A tryptophan, perched on a loop just ahead of a cysteine, is the landmark of this site on a thiol-disulfide isomerase/thioredoxin from Gammaproteobacteria. Acidic loops and a helix bearing basic residues lie nearby.

The target sequence: MKPALPAAILIAAMLCPVSQAEDAATWRIVNFWSEWCAPCRKEIPMLNALSRSLEPLGISVVGVNFDEDPRAVTLEIAARLGIAFPTLTGDEVAALNLRPPEAMPTTVILTPANDVAARLVGLQDEEAIMTQLARLGLPIAATSSRQP

The starting design, an 89-residue minibinder: NERIRRRLRDIIEKLSRMPMSGEKRERAFELLERIVEAYRQGNEEAMRDEAVELTDVLFELGTADGAELMIMLYYYFRDMKEERRRRQQ

Predicted complex (target, then binder):
């Protein structure tokens, strides 16, 4: 009788978890908005499209409600404005310790370590944001040809 | 609220002094008056509509003064929202 290696050993080796938590950190485009801000509203369609096209590249779009409304009210306003990207909670905003915007809108690009890599003041378009991402060395060329 | 009154005074002072055409200044003051009246009446929808129009007028100036006044208005609106919410408690 020949001893055979038990199949359980092979199964246990296949169940070894892959360590990928540190690689899950993402670059963030943080948009400060207000329901009172006309130019902020003009950016929303472009930011929604960027949120979709940049997500596969590890770049997320998130909003900050400048008005500091309660969470439920913020989500209702964001829905009414057609904001399709997540809005940070008050605790999440506080944890970033960002300098308050001195003009609206303001868009901040954060590294995965939450360092400020760029600060874009005023109304932006897709080209302006994509130019900053390219300057920062992000691999974004594959998304520039995708037009609705 | 004393903070809210101070913010409004600072906004009025800046709007009266900043460079802009007389027609645009008159329009901006009309919108600001409507915002204050809508706030006093508890008409949040009217307040929002007039505020968006005012911030659009200031944005279209394309000046640093316009941008500065817009941020002063956002702090003013935020304080007014907080005060109304506090009084409803």
């Amino acid at each position: 009788m020949k001893p055979a290696l038990p199949a359980a050993i092979l199964i246990a080796a296949m169940l070894c978890p892959v360590s990928q938590a540190e690689d899950a950190a993402t670059w963030r485009i943080v948009n400060f908005w207000s329901e009172w801000c006309a130019p902020c509203r003009k950016e929303i369609p472009m930011l929604n499209a960027l949120s979709r096209s940049l997500e596969p590249l590890g770049i997320s779009v998130v909003g900050v409600n400048f008005d500091e409304d309660p969470r439920a009210v913020t989500l209702e306003i964001a829905a009414r404005l057609g904001i399709a990207f997540p809005t940070l909670t008050g605790d999440e905003v506080a944890a970033l310790n960002l300098r308050p915007p001195e003009a609206m809108p303001t868009t901040v690009i954060l590294t995965p370590a939450n360092d400020v890599a760029a600060r874009l003041v005023g109304l932006q378009d897709e080209e302006a944001i994509m130019t900053q991402l390219a300057r920062l060395g992000l691999p974004i060329a594959a998304t520039s040809s995708r037009q609705p | 609220n004393e903070r809210i009154r101070r913010r409004l005074r600072d906004i009025i002072e800046k709007l009266s002094r900043m460079p802009m055409s007389g027609e645009k200044r008159e329009r901006a003051f009309e919108l600001l008056e409507r915002i204050v009246e809508a706030y006093r009446q508890g008409n949040e929808e009217a307040m929002r509509d007039e505020a968006v129009e005012l911030t659009d007028v200031l944005f279209e100036l394309g000046t640093a003064d316009g941008a500065e006044l817009m941020i002063m208005l956002y702090y003013y609106f935020r304080d007014m929202k907080e005060e109304r919410r506090r009084r409803q408690q």

Every structure and outcome here is computed, so effects on binding are plausible guesses rather than measurements.

Target residues are always labelled as such, and all others belong to the binder. Binder helices 3 and 4 flank target W36, touching it through R48, A51, V52, Y74, F77 and K81, while T55 hydrogen-bonds to the backbone of target W36 and A38. Each candidate is made from the best design so far, the incumbent, and compared with it.

What does E60I/F77R do, given that E60 forms a salt bridge with target K42 and F77 lies against target W36?

Result: The candidate ranks far lower. I60 has no lasting contact, while R77 still meets target W36 and pairs with target D67. Losing either the acid or the aromatic ring could outweigh that new pairing.

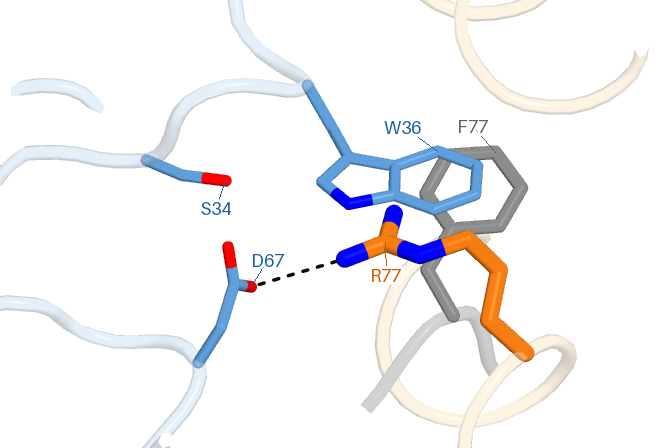
F77R beside target S34, W36 and D67, with the old side chain in gray, the new in orange and target residues in blue. These views use one predicted model apiece and draw its polar contacts as dashes; a bond that most other predictions lack is treated as absent in the text.

D56 touches target A38 and pairs with target K42, while R85 pairs with target D69 and rests on target P70. How does D56V/R85L fare?

Result: It is computed to be strongly unfavorable, and no reliable bound arrangement emerges. Neither new side chain can form a salt bridge, which suggests that charge pairing helps position the binder.

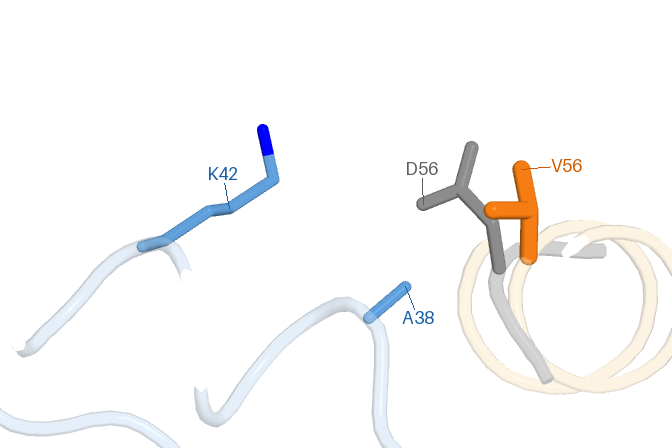
D56V with target A38 and K42.

F59 sits against target P39 and L123, and E82 has no regular partner. What follows from F59H/E82Q?

Result: The modelled interface improves, and this becomes the incumbent. H59 keeps the same neighbors, and Q82 grazes target D67 and E68. Removing a negative charge near those acids may help, though neither mutation is tested alone.

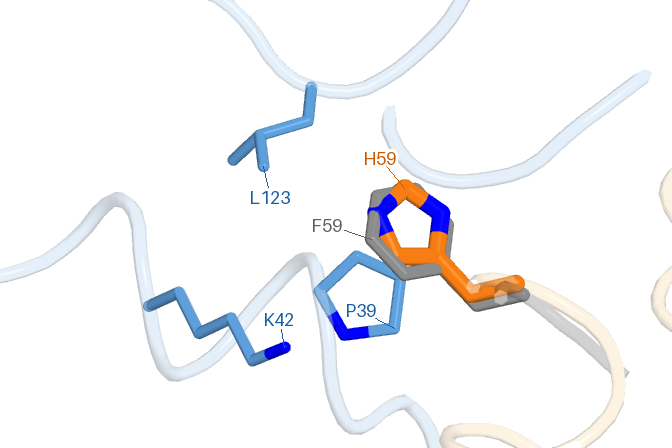
F59H with target P39, K42 and L123.

R48 pairs with target E35 and leans on target W36. R78 lies along target F66 and D67, hydrogen-bonds to the former's backbone and pairs with target E68. Where does R48K/R78H rank?

Result: Far lower. K48 preserves the arginine's contacts. H78 touches target D67 and hydrogen-bonds to target E68, but loses the salt bridge and all contact with target F66, so the shorter, mostly neutral histidine is the likelier cause.

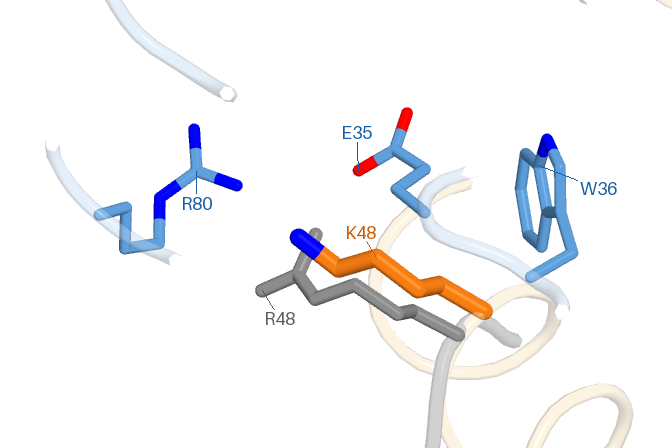
R48K with target E35, W36 and R80.

K81 lies against target W36 and forms salt bridges with target E35, D67 and D69, while D56 pairs with target K42. What happens with D56Y/K81R?

Result: The modelled interface deteriorates. Y56 only brushes target A38 and K42, and R81 keeps the bridges to target E35 and D69 but not to target D67. Poorer charge pairing at either position may be responsible.

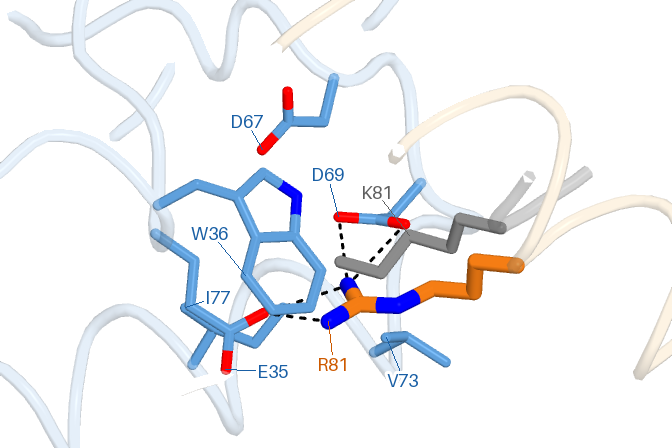
K81R with target E35, W36, D67 and D69.

How does F77H/R78L compare, when F77 rests on target W36 and R78 engages the target loop from F66 to E68?

Result: The pair is computed to be highly unfavorable. H77 stays against target W36 and adds a hydrogen bond to it. L78 still touches target F66 and D67 but offers neither the backbone hydrogen bond nor the salt bridge, so packing alone probably does not satisfy this loop.

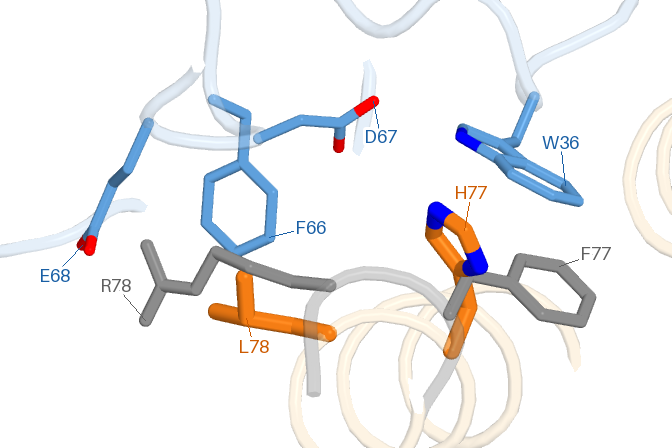
F77H/R78L with target W36, F66, D67 and E68.

I71 contacts target E102 and A103, and K81 sits among target E35, D67 and D69. What is the effect of I71A/K81G?

Result: The modelled interface deteriorates sharply. A71 scarcely reaches its neighbors, and G81 makes no steady contact. Glycine removes the salt bridges and tends to loosen a helix, making it a natural suspect, although this pair cannot settle the matter.

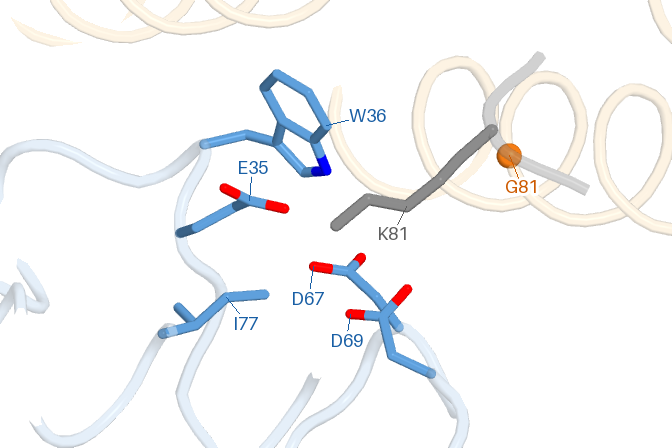
K81G with target E35, W36, D67 and D69.

V52 nestles among target W36, A38 and R41, one helical turn from the bridge between D56 and target K42. What comes of V52W/D56I?

Result: It ranks far below the incumbent. W52 keeps those neighbors and hydrogen-bonds to the backbone of target E35, while I56 touches only target A38. The lost salt bridge, the added bulk or both may cost more than the hydrogen bond returns.

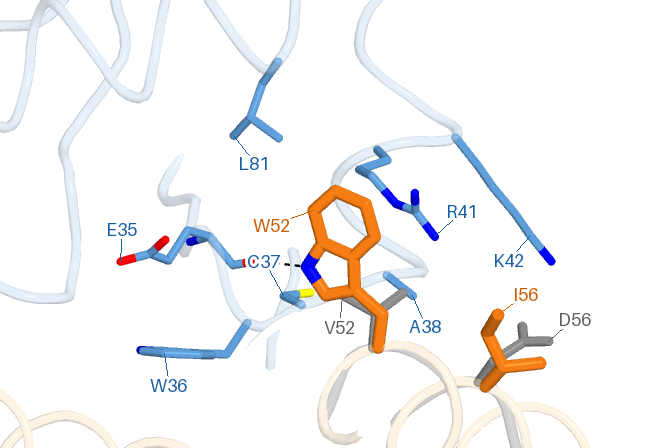
V52W/D56I with target E35, W36, A38, R41 and K42.

With D56 on target A38 and K42, and H59 on target P39 and L123, how does D56E/H59F fare?

Result: The ranking is about level, and the incumbent stays. Both new residues reproduce the old contacts. Glutamate appears to supply the charge as well as aspartate does, and the uneventful return of phenylalanine hints that either ring suits position 59.

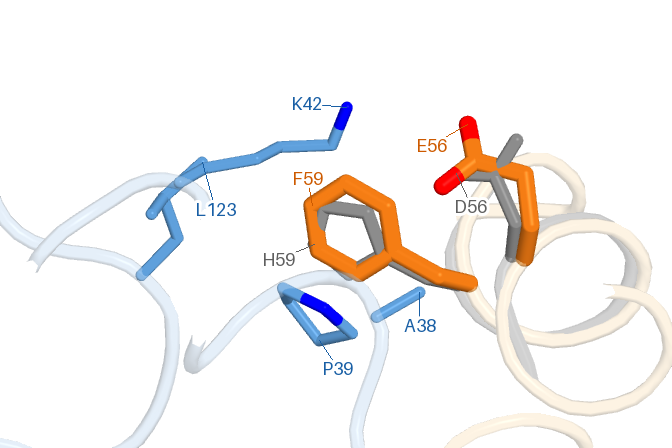
D56E/H59F with target A38, P39, K42 and L123.

K81 pairs with target E35, D67 and D69, and Q82 skims target D67 and E68. What does K81R/Q82F bring?

Result: The change is computed to be unfavorable. F82 finds no steady partner, and R81 again lacks the bridge to target D67. Lysine may fit here better than arginine's broad tip, but both arginine candidates carry a second mutation.

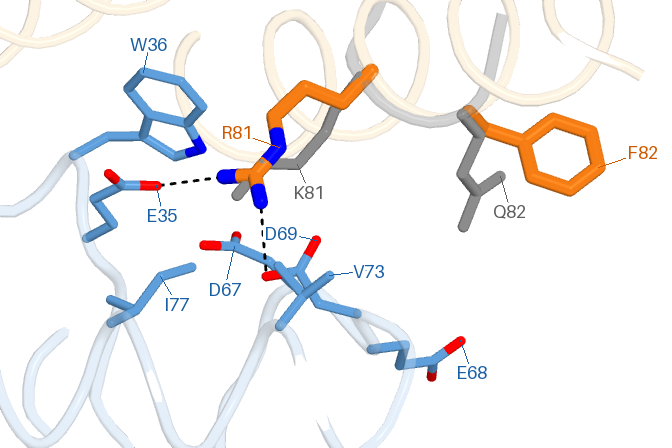
K81R/Q82F with target E35, W36, D67, E68 and D69.

What about D56F/K81I, which replaces the acid facing target K42 and the base facing target E35, D67 and D69?

Result: This candidate ranks much lower and has no dependable placement on the target. Hydrophobic side chains presumably leave those charged target residues without compensating partners.

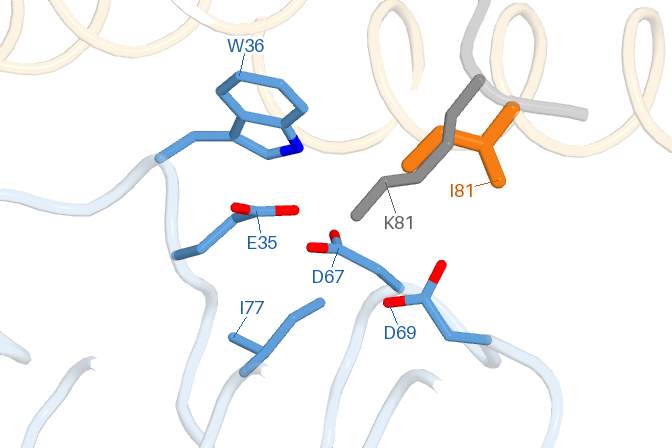
K81I, laid onto the earlier design's pose, with target E35, W36, D67 and D69.

In the incumbent, M47 touches target W36, and I71 touches target E102 and A103. Which way does M47A/I71A move the design?

Result: It ranks higher and takes over as incumbent. A47 still meets target W36, while A71 makes only glancing contact. Y39 now reaches target W36 as Y74 loses touch with it, and Y75 hydrogen-bonds to the backbone of target P101. A smaller residue 47 may let the tryptophan settle differently. Since I71A is compatible with a gain, K81G probably accounts for the earlier fall of I71A/K81G.

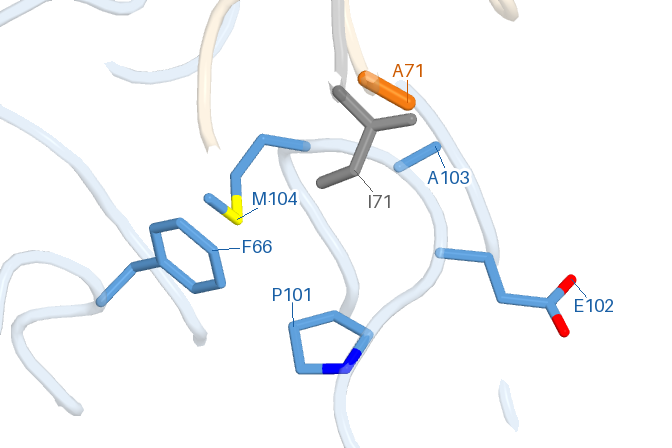
I71A with target P101, E102, A103 and M104.

A47 and R48 both touch target W36, and R48 also pairs with target E35 while lying near the like charges of target R41 and R80. How does A47F/R48M turn out?

Result: The modelled interface deteriorates badly. Both new residues contact target W36, but Y39 no longer does, and the bridge from position 48 is gone. Phenylalanine may crowd out Y39, and any relief from repulsion seems insufficient to compensate.

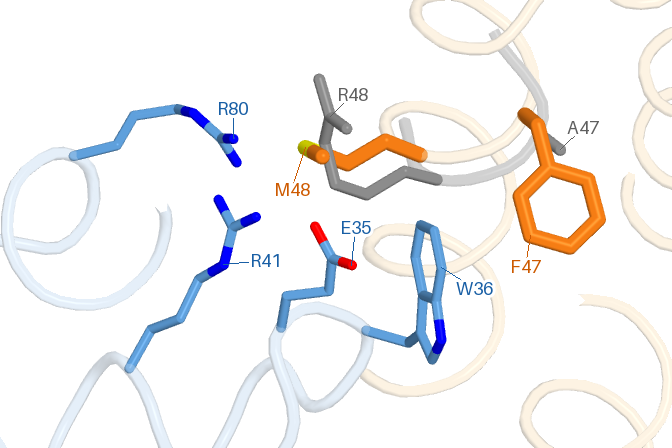
A47F/R48M with target E35, W36, R41 and R80.

F77 still lies on target W36, and R78 on target F66, D67 and E68. What is the verdict on F77S/R78V?

Result: It is computed to be very unfavorable, with no trustworthy docked structure to inspect. These short side chains probably cannot replace the ring's surface or the arginine's reach and charge.

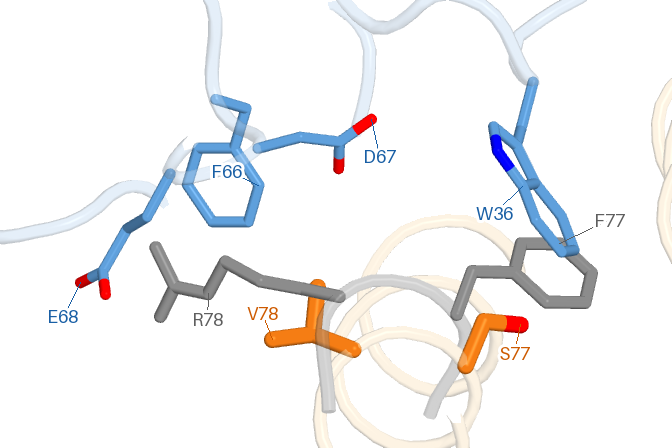
F77S/R78V with target W36, F66, D67 and E68.

Y39, on helix 2, touches target W36, and K81 bridges to target E35, D67 and D69. Where does Y39F/K81G land?

Result: It ranks far lower. F39 maintains the contact with the tryptophan, whereas G81 loses the lysine's partners. As before, the evidence points toward the glycine.

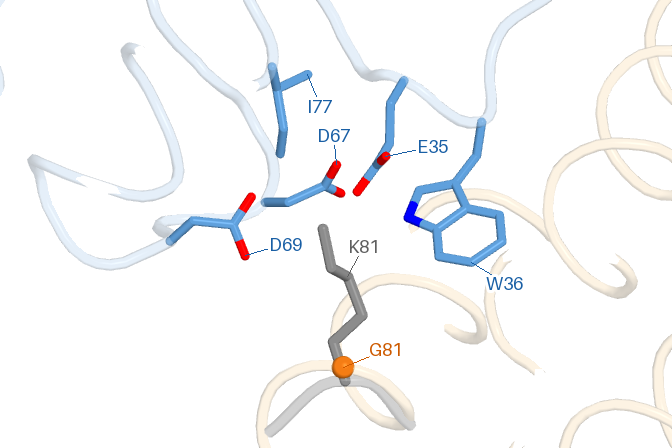
K81G with target E35, W36, D67, D69 and I77.

Y75 rests on target F66 and hydrogen-bonds to the backbone of target P101, while D56 meets target A38 and K42. What does D56E/Y75K do?

Result: It is computed to be roughly neutral and is not carried forward. E56 retains the salt bridge, K75 just grazes target F66, and Q82 gains a hydrogen bond to target E68. The tyrosine's hydrogen bond seems dispensable, unless the new one offsets its loss.

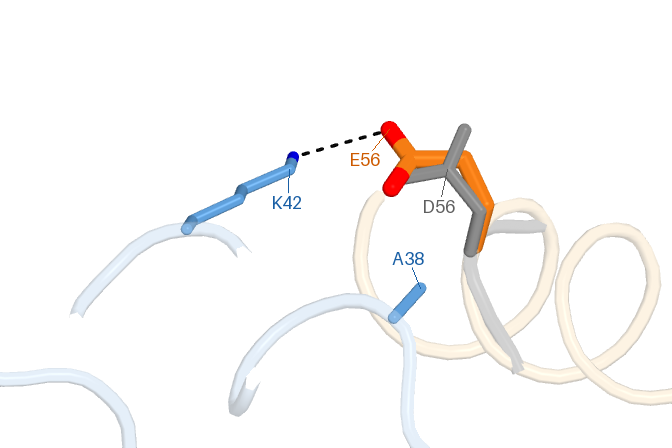
D56E with target A38 and K42.

Y74 lies against target C37, F66 and M104, and K81 faces target E35, D67 and D69. How does the design respond to Y74Q/K81A?

Result: The modelled interface deteriorates greatly. Q74 keeps touching target F66 and M104 and hydrogen-bonds to target S34, but leaves target C37. A81 has no persistent contact. Alanine suits helices, so the lysine's lost interactions may matter apart from glycine's flexibility, though the missing ring could also contribute.

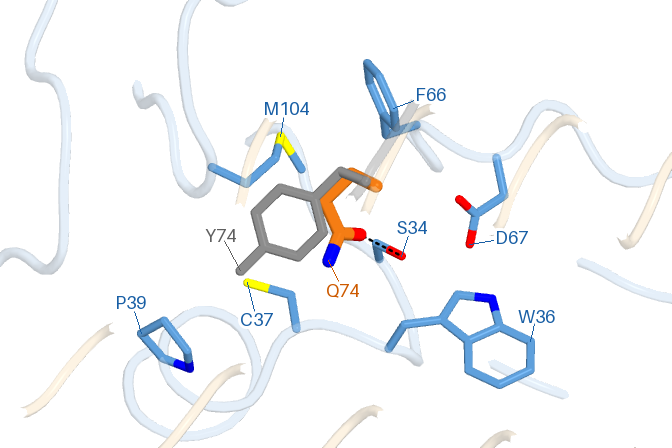
Y74Q with target S34, C37, F66 and M104.

With Y39 against target W36, and Y75 against target F66 and bonded to the backbone of target P101, what comes of Y39F/Y75L?

Result: The pair is computed to be favorable and gives a new incumbent. F39 stays on target W36 and L75 on target F66, without the hydrogen bond. Y74 regains target W36, and K81 gives up its bridge to target D67. Nonpolar packing may be all these two positions need, but the contacts do not clearly explain the gain.

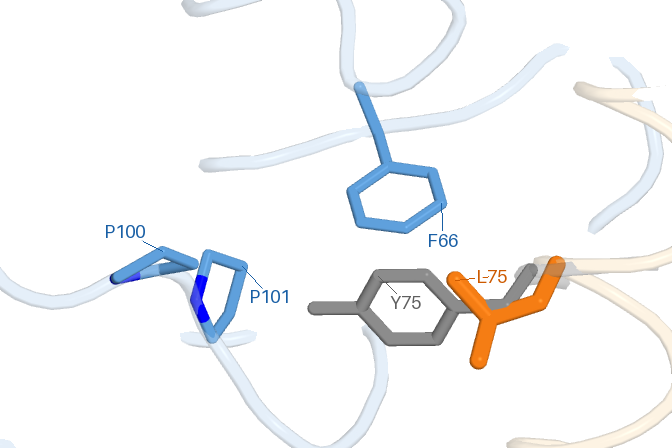
Y75L with target F66, P100 and P101.

A47 touches target W36, and V52 sits among target W36, A38 and R41. How does A47I/V52E compare?

Result: It ranks lower. Both new residues touch target W36, and E52 forms a salt bridge with target R41, but R48 loses its hold on target E35. The new pairing may come at the expense of the old, or the larger residue 47 may disturb its neighbor.

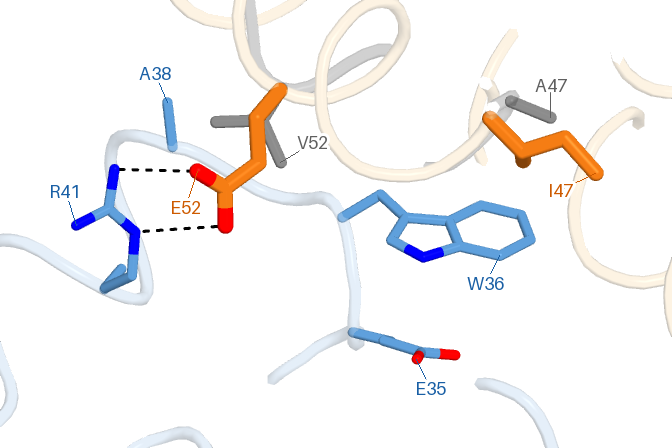
A47I/V52E with target E35, W36, A38 and R41.

The best design overall carries Y39F/M47A/F59H/I71A/Y75L/E82Q. It ranks far higher than the start, and its interface is predicted with confidence.

Its sequence: NERIRRRLRDIIEKLSRMPMSGEKRERAFELLERIVEAFRQGNEEAARDEAVELTDVLHELGTADGAELMAMLYLYFRDMKQERRRRQQ

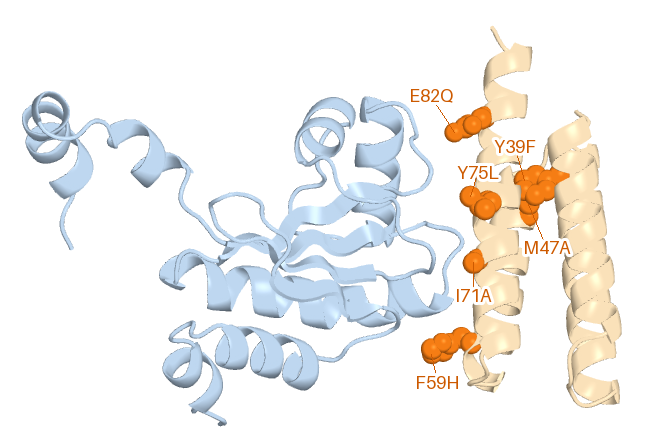
The final complex, with the target in pale blue, the binder in pale orange and side chains that differ from the start as orange spheres.

The predictions favor a snug, largely nonpolar pocket around target W36, lined by aromatic F39, Y74 and F77 and compact A47, A51 and V52. T55 adds hydrogen bonds to the target backbone, though neither it nor A51 is ever varied. Toward the margins, either histidine or phenylalanine serves at 59, alanine suffices at 71, leucine suits 75 and neutral glutamine suits 82.

Around that pocket, the predictions favor matched charges: acids at 56 and 60 for target K42, a base at 48 for target E35, arginine at 78 for the target's F66 backbone and E68, lysine at 81 for target E35 and D69, and R85 for target D69. Because the mutations come in pairs, each individual role is an inference. Still, every candidate that puts an uncharged residue at one of these positions ranks lower, so that trade is the chief thing to avoid, along with added bulk at 47 or 52 and polar replacements for Y74 or F77.